# Interface mutations in a nanobody against a bacterial YkgJ family protein

A helical tyrosine, with acidic residues close by, marked the site studied on the target, a bacterial YkgJ family cysteine cluster protein. The binder was a 121-residue nanobody. All structures and binding outcomes were computational estimates, and none was measured.

Target sequence: MANWQCVKQCGACCNLDPAERPDLEEYLLPEELELYLSMVGKDGWCINFDHDTRECQIYPNRPRFCRVEVEAFQDMYGIEPEELNDFAIDCCRQQIEGVYGDRSLEMLRFDKAVGI

Starting nanobody: QVQLVESGGGLVQPGGSLRLSCAASGRDFPIYIMNWVRQPPGKGLEWVSGIMIASGHTTYADSVEGRFTIIRDNDKKMVYLQMTSLKTEDTAVYYCAKGFRRRGKLRLLYEGQGTQVTVSS

A model of the two together, with the target as the first chain:
């Protein structure tokens, strides 16, 4: 059975490009949307993402829209607690595919880590 | 941008079967609830079925439960509606609709151009 986890040095979720997320206002509160847009760098990547280490510089203090947590995801996406695992896995896989490709090393590492 | 394309409609006899397809796009596909809605001749839109894309959880209107099956293929970003035991009252334009549920409220964001299903002898 697959179990979601954040794979270290993946980086996919730090590609924030709003052109790839046209409905942000549907699931982010107004203050969260302002914060989200303030984090988007010129290249669409989060300004807090370190491309050399492939780590988020603010990982322990990430906004809730960057964390996979039951209460936040229920509020943002309307999922029930028992749906979180599959939801998070699929969201991550779609993001990795869009950023790196479905045959990328990042996808392989993610799939291995979660048991796919 | 709206990137939903329906296909698969046609003319069938009562009791027949038909499979509708909806092609979608975008990285955020898993966060949506994809829906089929229909508009019978001279009537308003009627919700038919929905699927939470990431989990696969499905819901159906009472009028179609047991006869219609909504199906996802996340790798191809496709949603299907398998219709069986069709009745004349199923005649409608069928739309695939991208939706979003927040705090228990379903909101349809937009829909495709539709595909006609006609059930007639």

Numbering ran sequentially along each chain, not by an antibody scheme, and all mutations were in the binder. The tyrosine, target Y27, met both CDR1 and CDR3, the nanobody's first and third binding loops, while CDR2 lay against target I79, E83 and F87.

(1) K98E reversed the charge of a lysine at the base of CDR3 that formed a salt bridge with target D23. The mutation pushed predicted binding sharply downward from the starting design. No reliable pose emerged, probably because attraction to D23 had become repulsion.

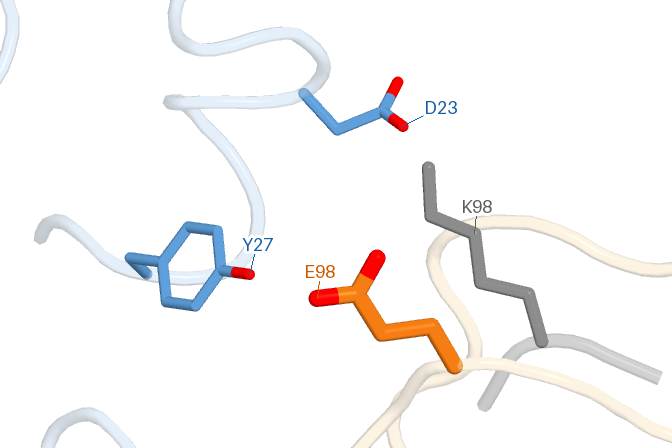
K98E beside target D23 and Y27, with the old side chain gray, the new one orange and target residues blue. In every panel, a dashed line is a polar contact in that particular model; the text goes by what most predictions agree on, which may be fewer bonds.

(2) S55Y/R102F replaced a CDR2 serine resting on target E83 and a CDR3 arginine that touched target Y27 and L29 and paired with D75. This form was predicted to grip far less tightly than the start. Its placement was uncertain, and either added bulk or lost charge could have been responsible.

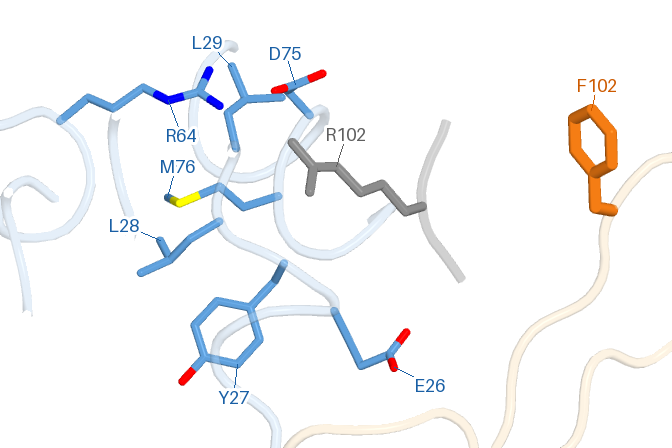
R102F laid onto the earlier pose, near target Y27, L29 and D75.

(3) R107W exchanged the CDR3 arginine paired with target E26 for tryptophan. Introducing it decreased predicted affinity relative to the start. New contacts could not be assigned, but a neutral ring cannot form that salt bridge, a likely cause.

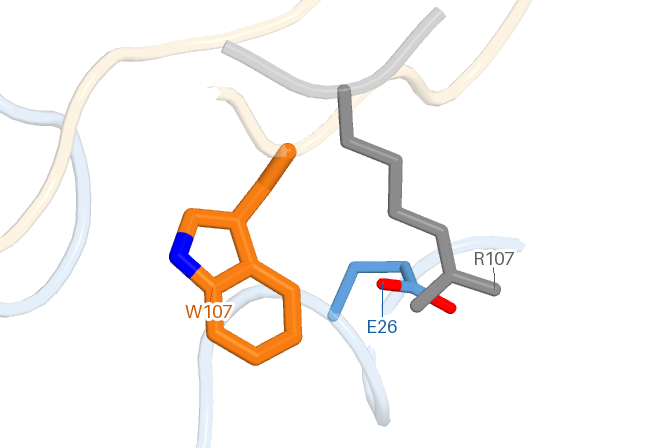
R107W beside target E26.

(4) A54K/F100L altered a CDR2 alanine lying on target F87 and a CDR3 phenylalanine against target E26 and Y27. Together they moved computed binding below that of the start, with no dependable pose. Lysine may have suited the nonpolar contact poorly, or leucine may have packed less well than a ring.

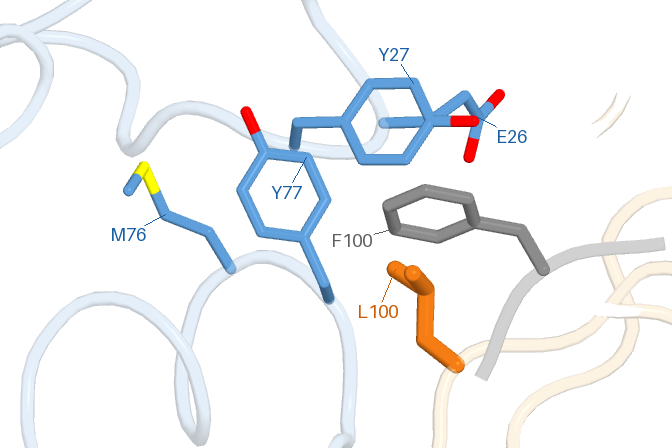
F100L near target E26 and Y27.

(5) D28T/R102F changed the CDR1 aspartate hydrogen-bonded to target Y27, along with the arginine paired with target D75. The modelled grip was looser than the start's, and the geometry unresolved. Losing either polar contact could have mattered.

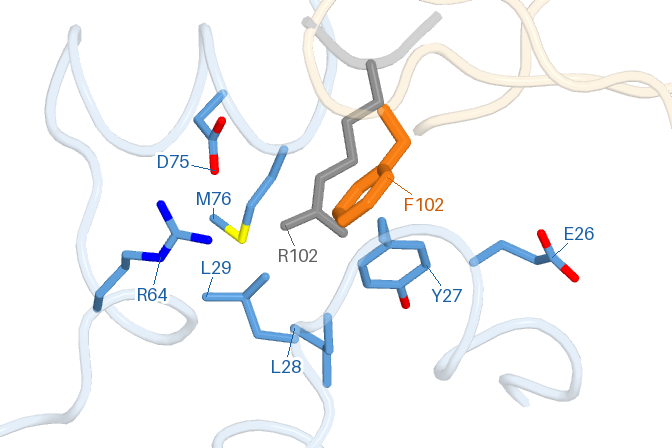
R102F among target Y27, L29, R64 and D75.

(6) I31L/F100H replaced a CDR1 isoleucine nestled among target Y27, Y77 and F87, and the phenylalanine on target E26 and Y27. Predicted affinity fell far below the starting level. No trustworthy complex was obtained, although disturbed packing around Y27 was a plausible cause.

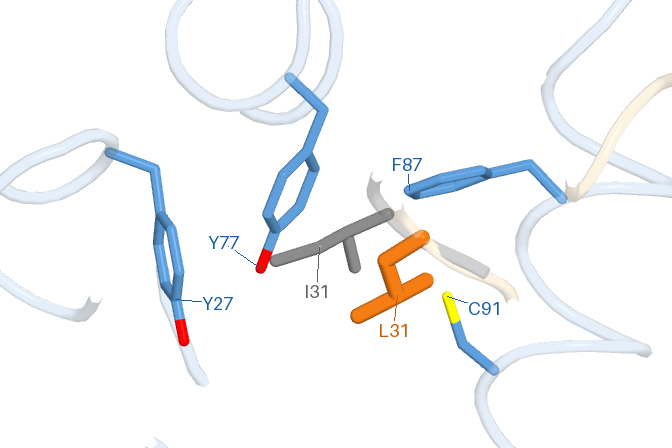
I31L superimposed on the earlier pose, with target Y27, Y77 and F87.

(7) R27N/S55E changed the serine on target E83 and a CDR1 arginine that hydrogen-bonded to target N15, paired with E20 and touched G98. The pair drove expected binding steeply downward from the start, leaving the pose uncertain. Both mutations made the binder more negative beside target glutamates, which was probably unfavorable.

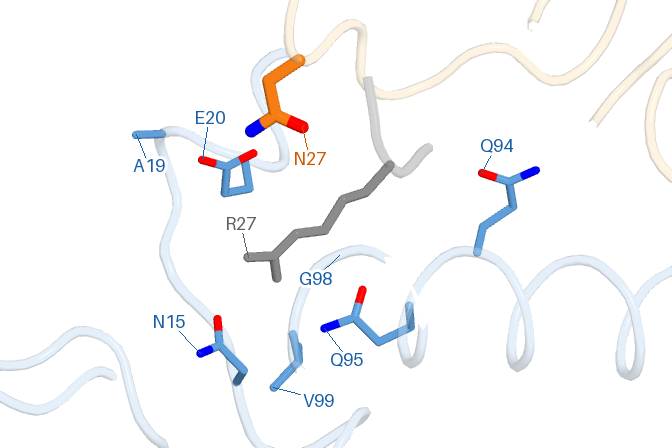
R27N placed on the earlier pose, near target N15, E20 and G98.

(8) F100M/R101F replaced the ring on target E26 and Y27 and a neighboring arginine that only grazed target M76, Y77 and G78. This form was computed to hold much more loosely than the start. Without a credible pose, the contacts offered no explanation.

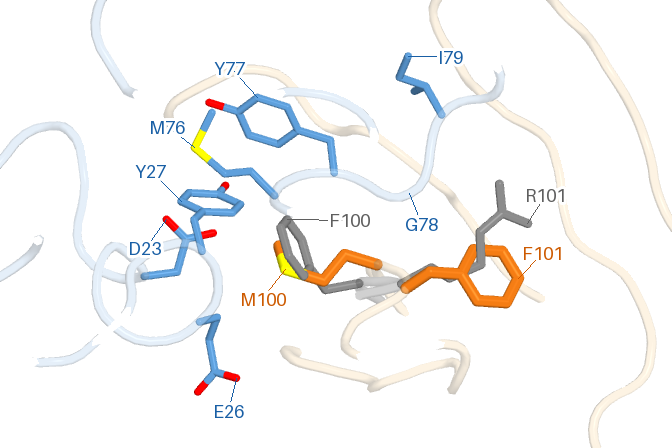
F100M/R101F with target E26, Y27, M76, Y77 and G78.

(9) A54V/R103L enlarged the alanine on target F87 and removed a CDR3 salt bridge to target D75. Introducing both increased predicted affinity, and this candidate replaced the start as the best design so far. V54 lay against target D86 and F87, whereas L103 merely brushed D75. This comparison alone could not apportion the gain.

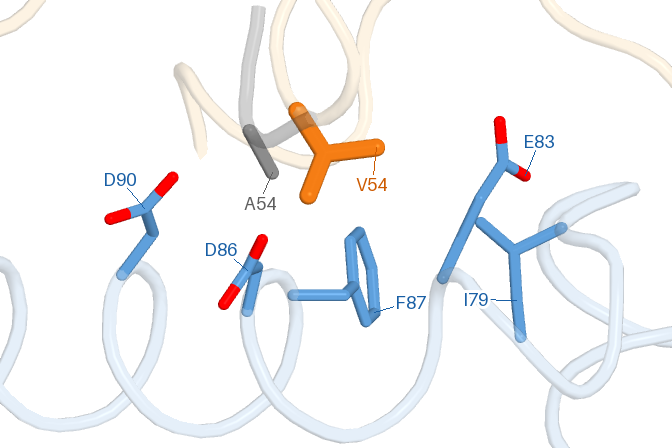
A54V beside target D86 and F87.

(10) R27Y/R102L, added to candidate 9, removed the arginines paired with target E20 and D75. Predicted binding dropped steeply, and no clear pose remained. Uncharged side chains presumably complemented these acidic spots less well.

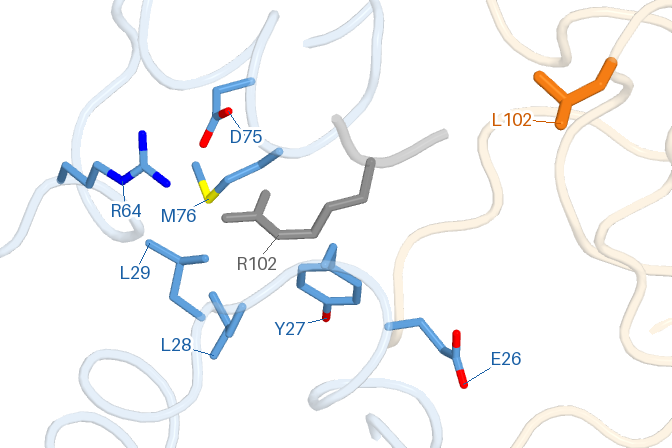
R102L overlaid on the earlier pose, with target Y27, L29 and D75.

(11) L103R restored arginine where leucine skimmed target D75, while retaining V54. This form was expected to grip far less tightly than candidate 9 and could not be placed reliably. Leucine was thus favored at 103, at least alongside V54. The contacts did not explain why, since arginine had originally made a salt bridge.

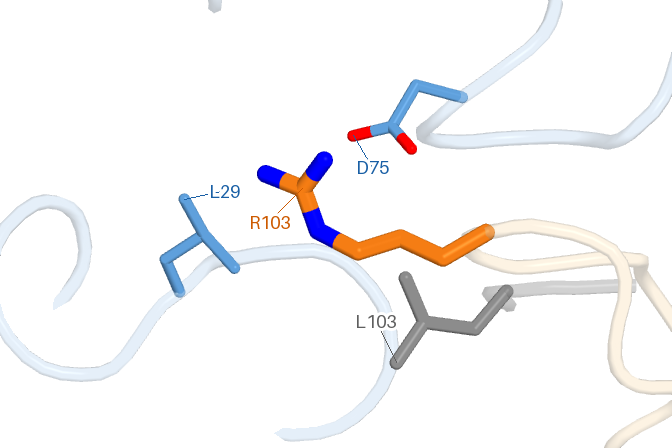
L103R near target L29 and D75.

(12) R27L/F100Y replaced the arginine contacting target N15, E20, Q95 and G98, and added a hydroxyl to the ring now lying on target D23 and E26. Computed affinity decreased greatly relative to candidate 9, with no settled geometry. Lost polar bonds at 27 or crowding at 100 may have contributed.

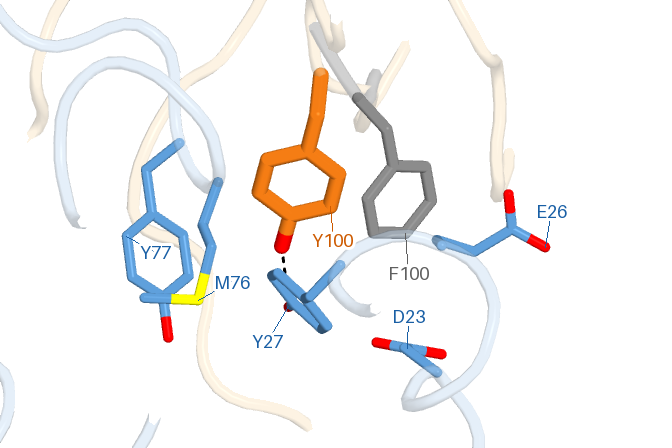
F100Y beside target D23, E26 and Y27.

(13) P30I exchanged the CDR1 proline resting on the target helix at D90, C91 and Q94. It pushed predicted binding below that of candidate 9. The new contacts were indeterminate, but the larger residue may have fitted poorly in this background.

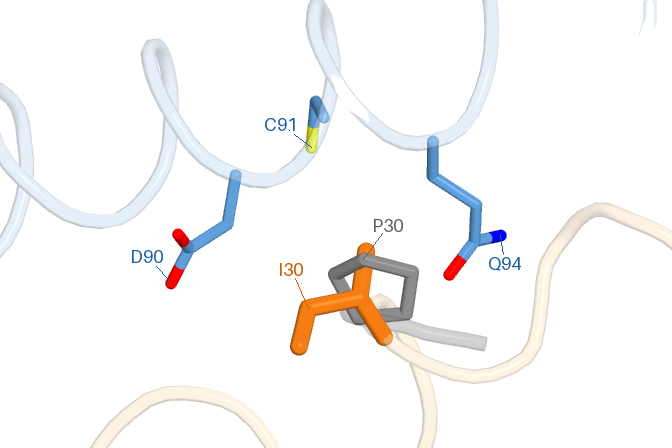
P30I against target D90, C91 and Q94.

(14) R101W/R102D replaced two arginines, the first on target G78 and the second touching target Y27 and L29 and paired with D75. The modelled grip was far weaker than candidate 9's. No convincing pose was found, though repulsion between the new aspartate and D75 was one possible reason.

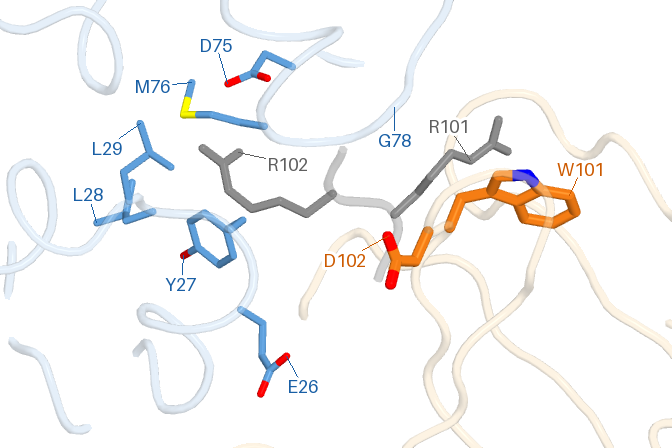
R101W/R102D laid onto the earlier pose, near target Y27, D75 and G78.

(15) R27E/R102A reversed the charge paired with target E20 and truncated the arginine paired with target D75. These mutations greatly decreased predicted affinity from candidate 9 and left the placement in doubt. Poorer charge complementarity again seemed likely.

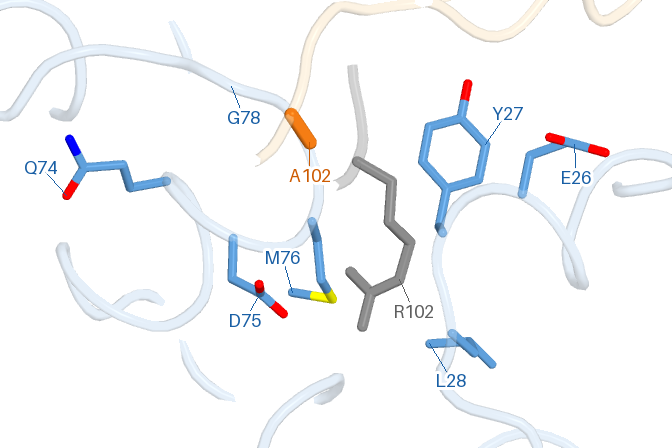
R102A with target Y27, L28 and D75.

(16) P30I/V54A changed the proline on target D90, C91 and Q94 and returned the valine on target D86 and F87 to alanine. The pair pushed computed binding above that of candidate 9, giving the best design so far. I30 kept the proline's packing and added a backbone hydrogen bond to target Q94, while A54 touched F87. Binder R27 gained backbone hydrogen bonds with target E20 and Q94. Against this, binder K77 lost its bond to target Q94, binder R102 left target L29, and binder D28 neared the like-charged target D23. Because candidate 13 differed only at 54, the smaller alanine may have let I30 settle against the same helix.

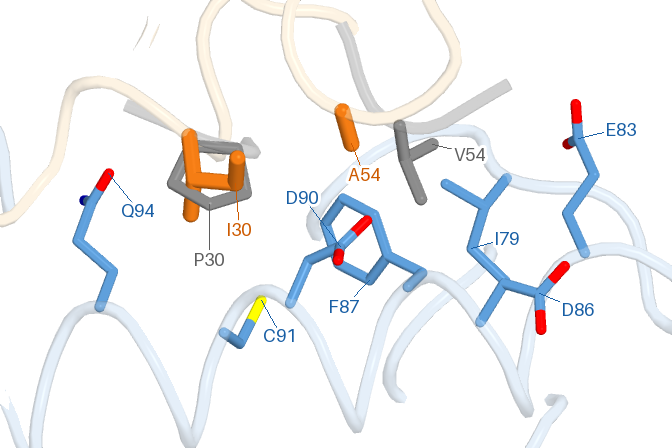
P30I/V54A along target D86, F87, D90, C91 and Q94.

(17) S55Q lengthened a serine that had no persistent target contact in candidate 16. This form was predicted to grip more tightly and was kept. Q55 lay against target E83 and hydrogen-bonded to it, and binder R27 gained contact with target Q95. Glutamine probably supplied reach and a hydrogen-bond donor without glutamate's charge or tyrosine's bulk.

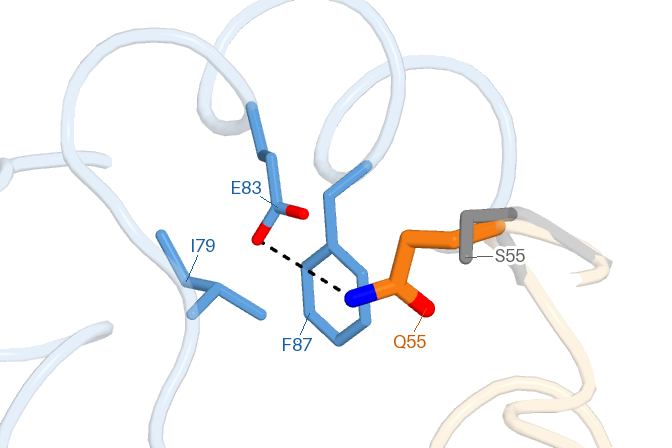
S55Q near target I79, E83 and F87.

Candidate 17 was the best overall. It carried P30I/S55Q/R103L, had a confidently modelled interface, and was predicted to bind far better than the start.

Final nanobody: QVQLVESGGGLVQPGGSLRLSCAASGRDFIIYIMNWVRQPPGKGLEWVSGIMIAQGHTTYADSVEGRFTIIRDNDKKMVYLQMTSLKTEDTAVYYCAKGFRRLGKLRLLYEGQGTQVTVSS

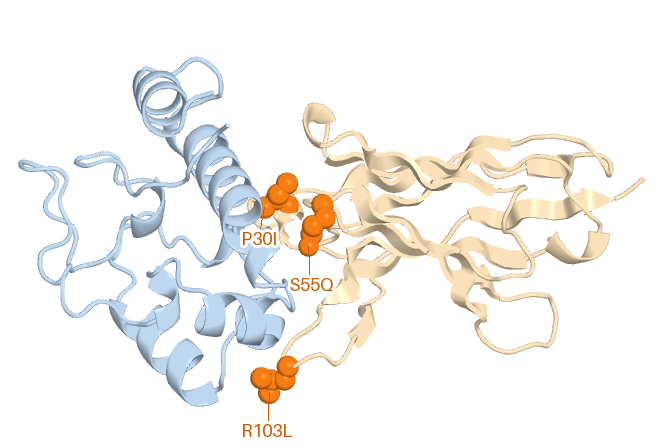
The final complex, with the target pale blue, the binder pale orange and side chains differing from the start as orange spheres.

The predictions favored a binder that met the target's acidic stretch with positive side chains, most clearly K98 at target D23 and R107 at target E26. They also favored retaining R27 against target N15 and E20, and D28, I31, F100 and R102 around target Y27, although these positions were changed only in pairs. Elsewhere they preferred neutral, hydrogen-bonding glutamine at 55 opposite target E83, and nonpolar isoleucine at 30 provided that 54 was a small alanine. Positive charge was not preferred everywhere: leucine was favored at 103, where it finally packed against target D75 and shared a backbone hydrogen bond with it. The predictions argued against acidic substitutions facing target carboxylates, exchanging R27, R102 or R107 for hydrophobic residues, replacing F100, and combining I30 with V54.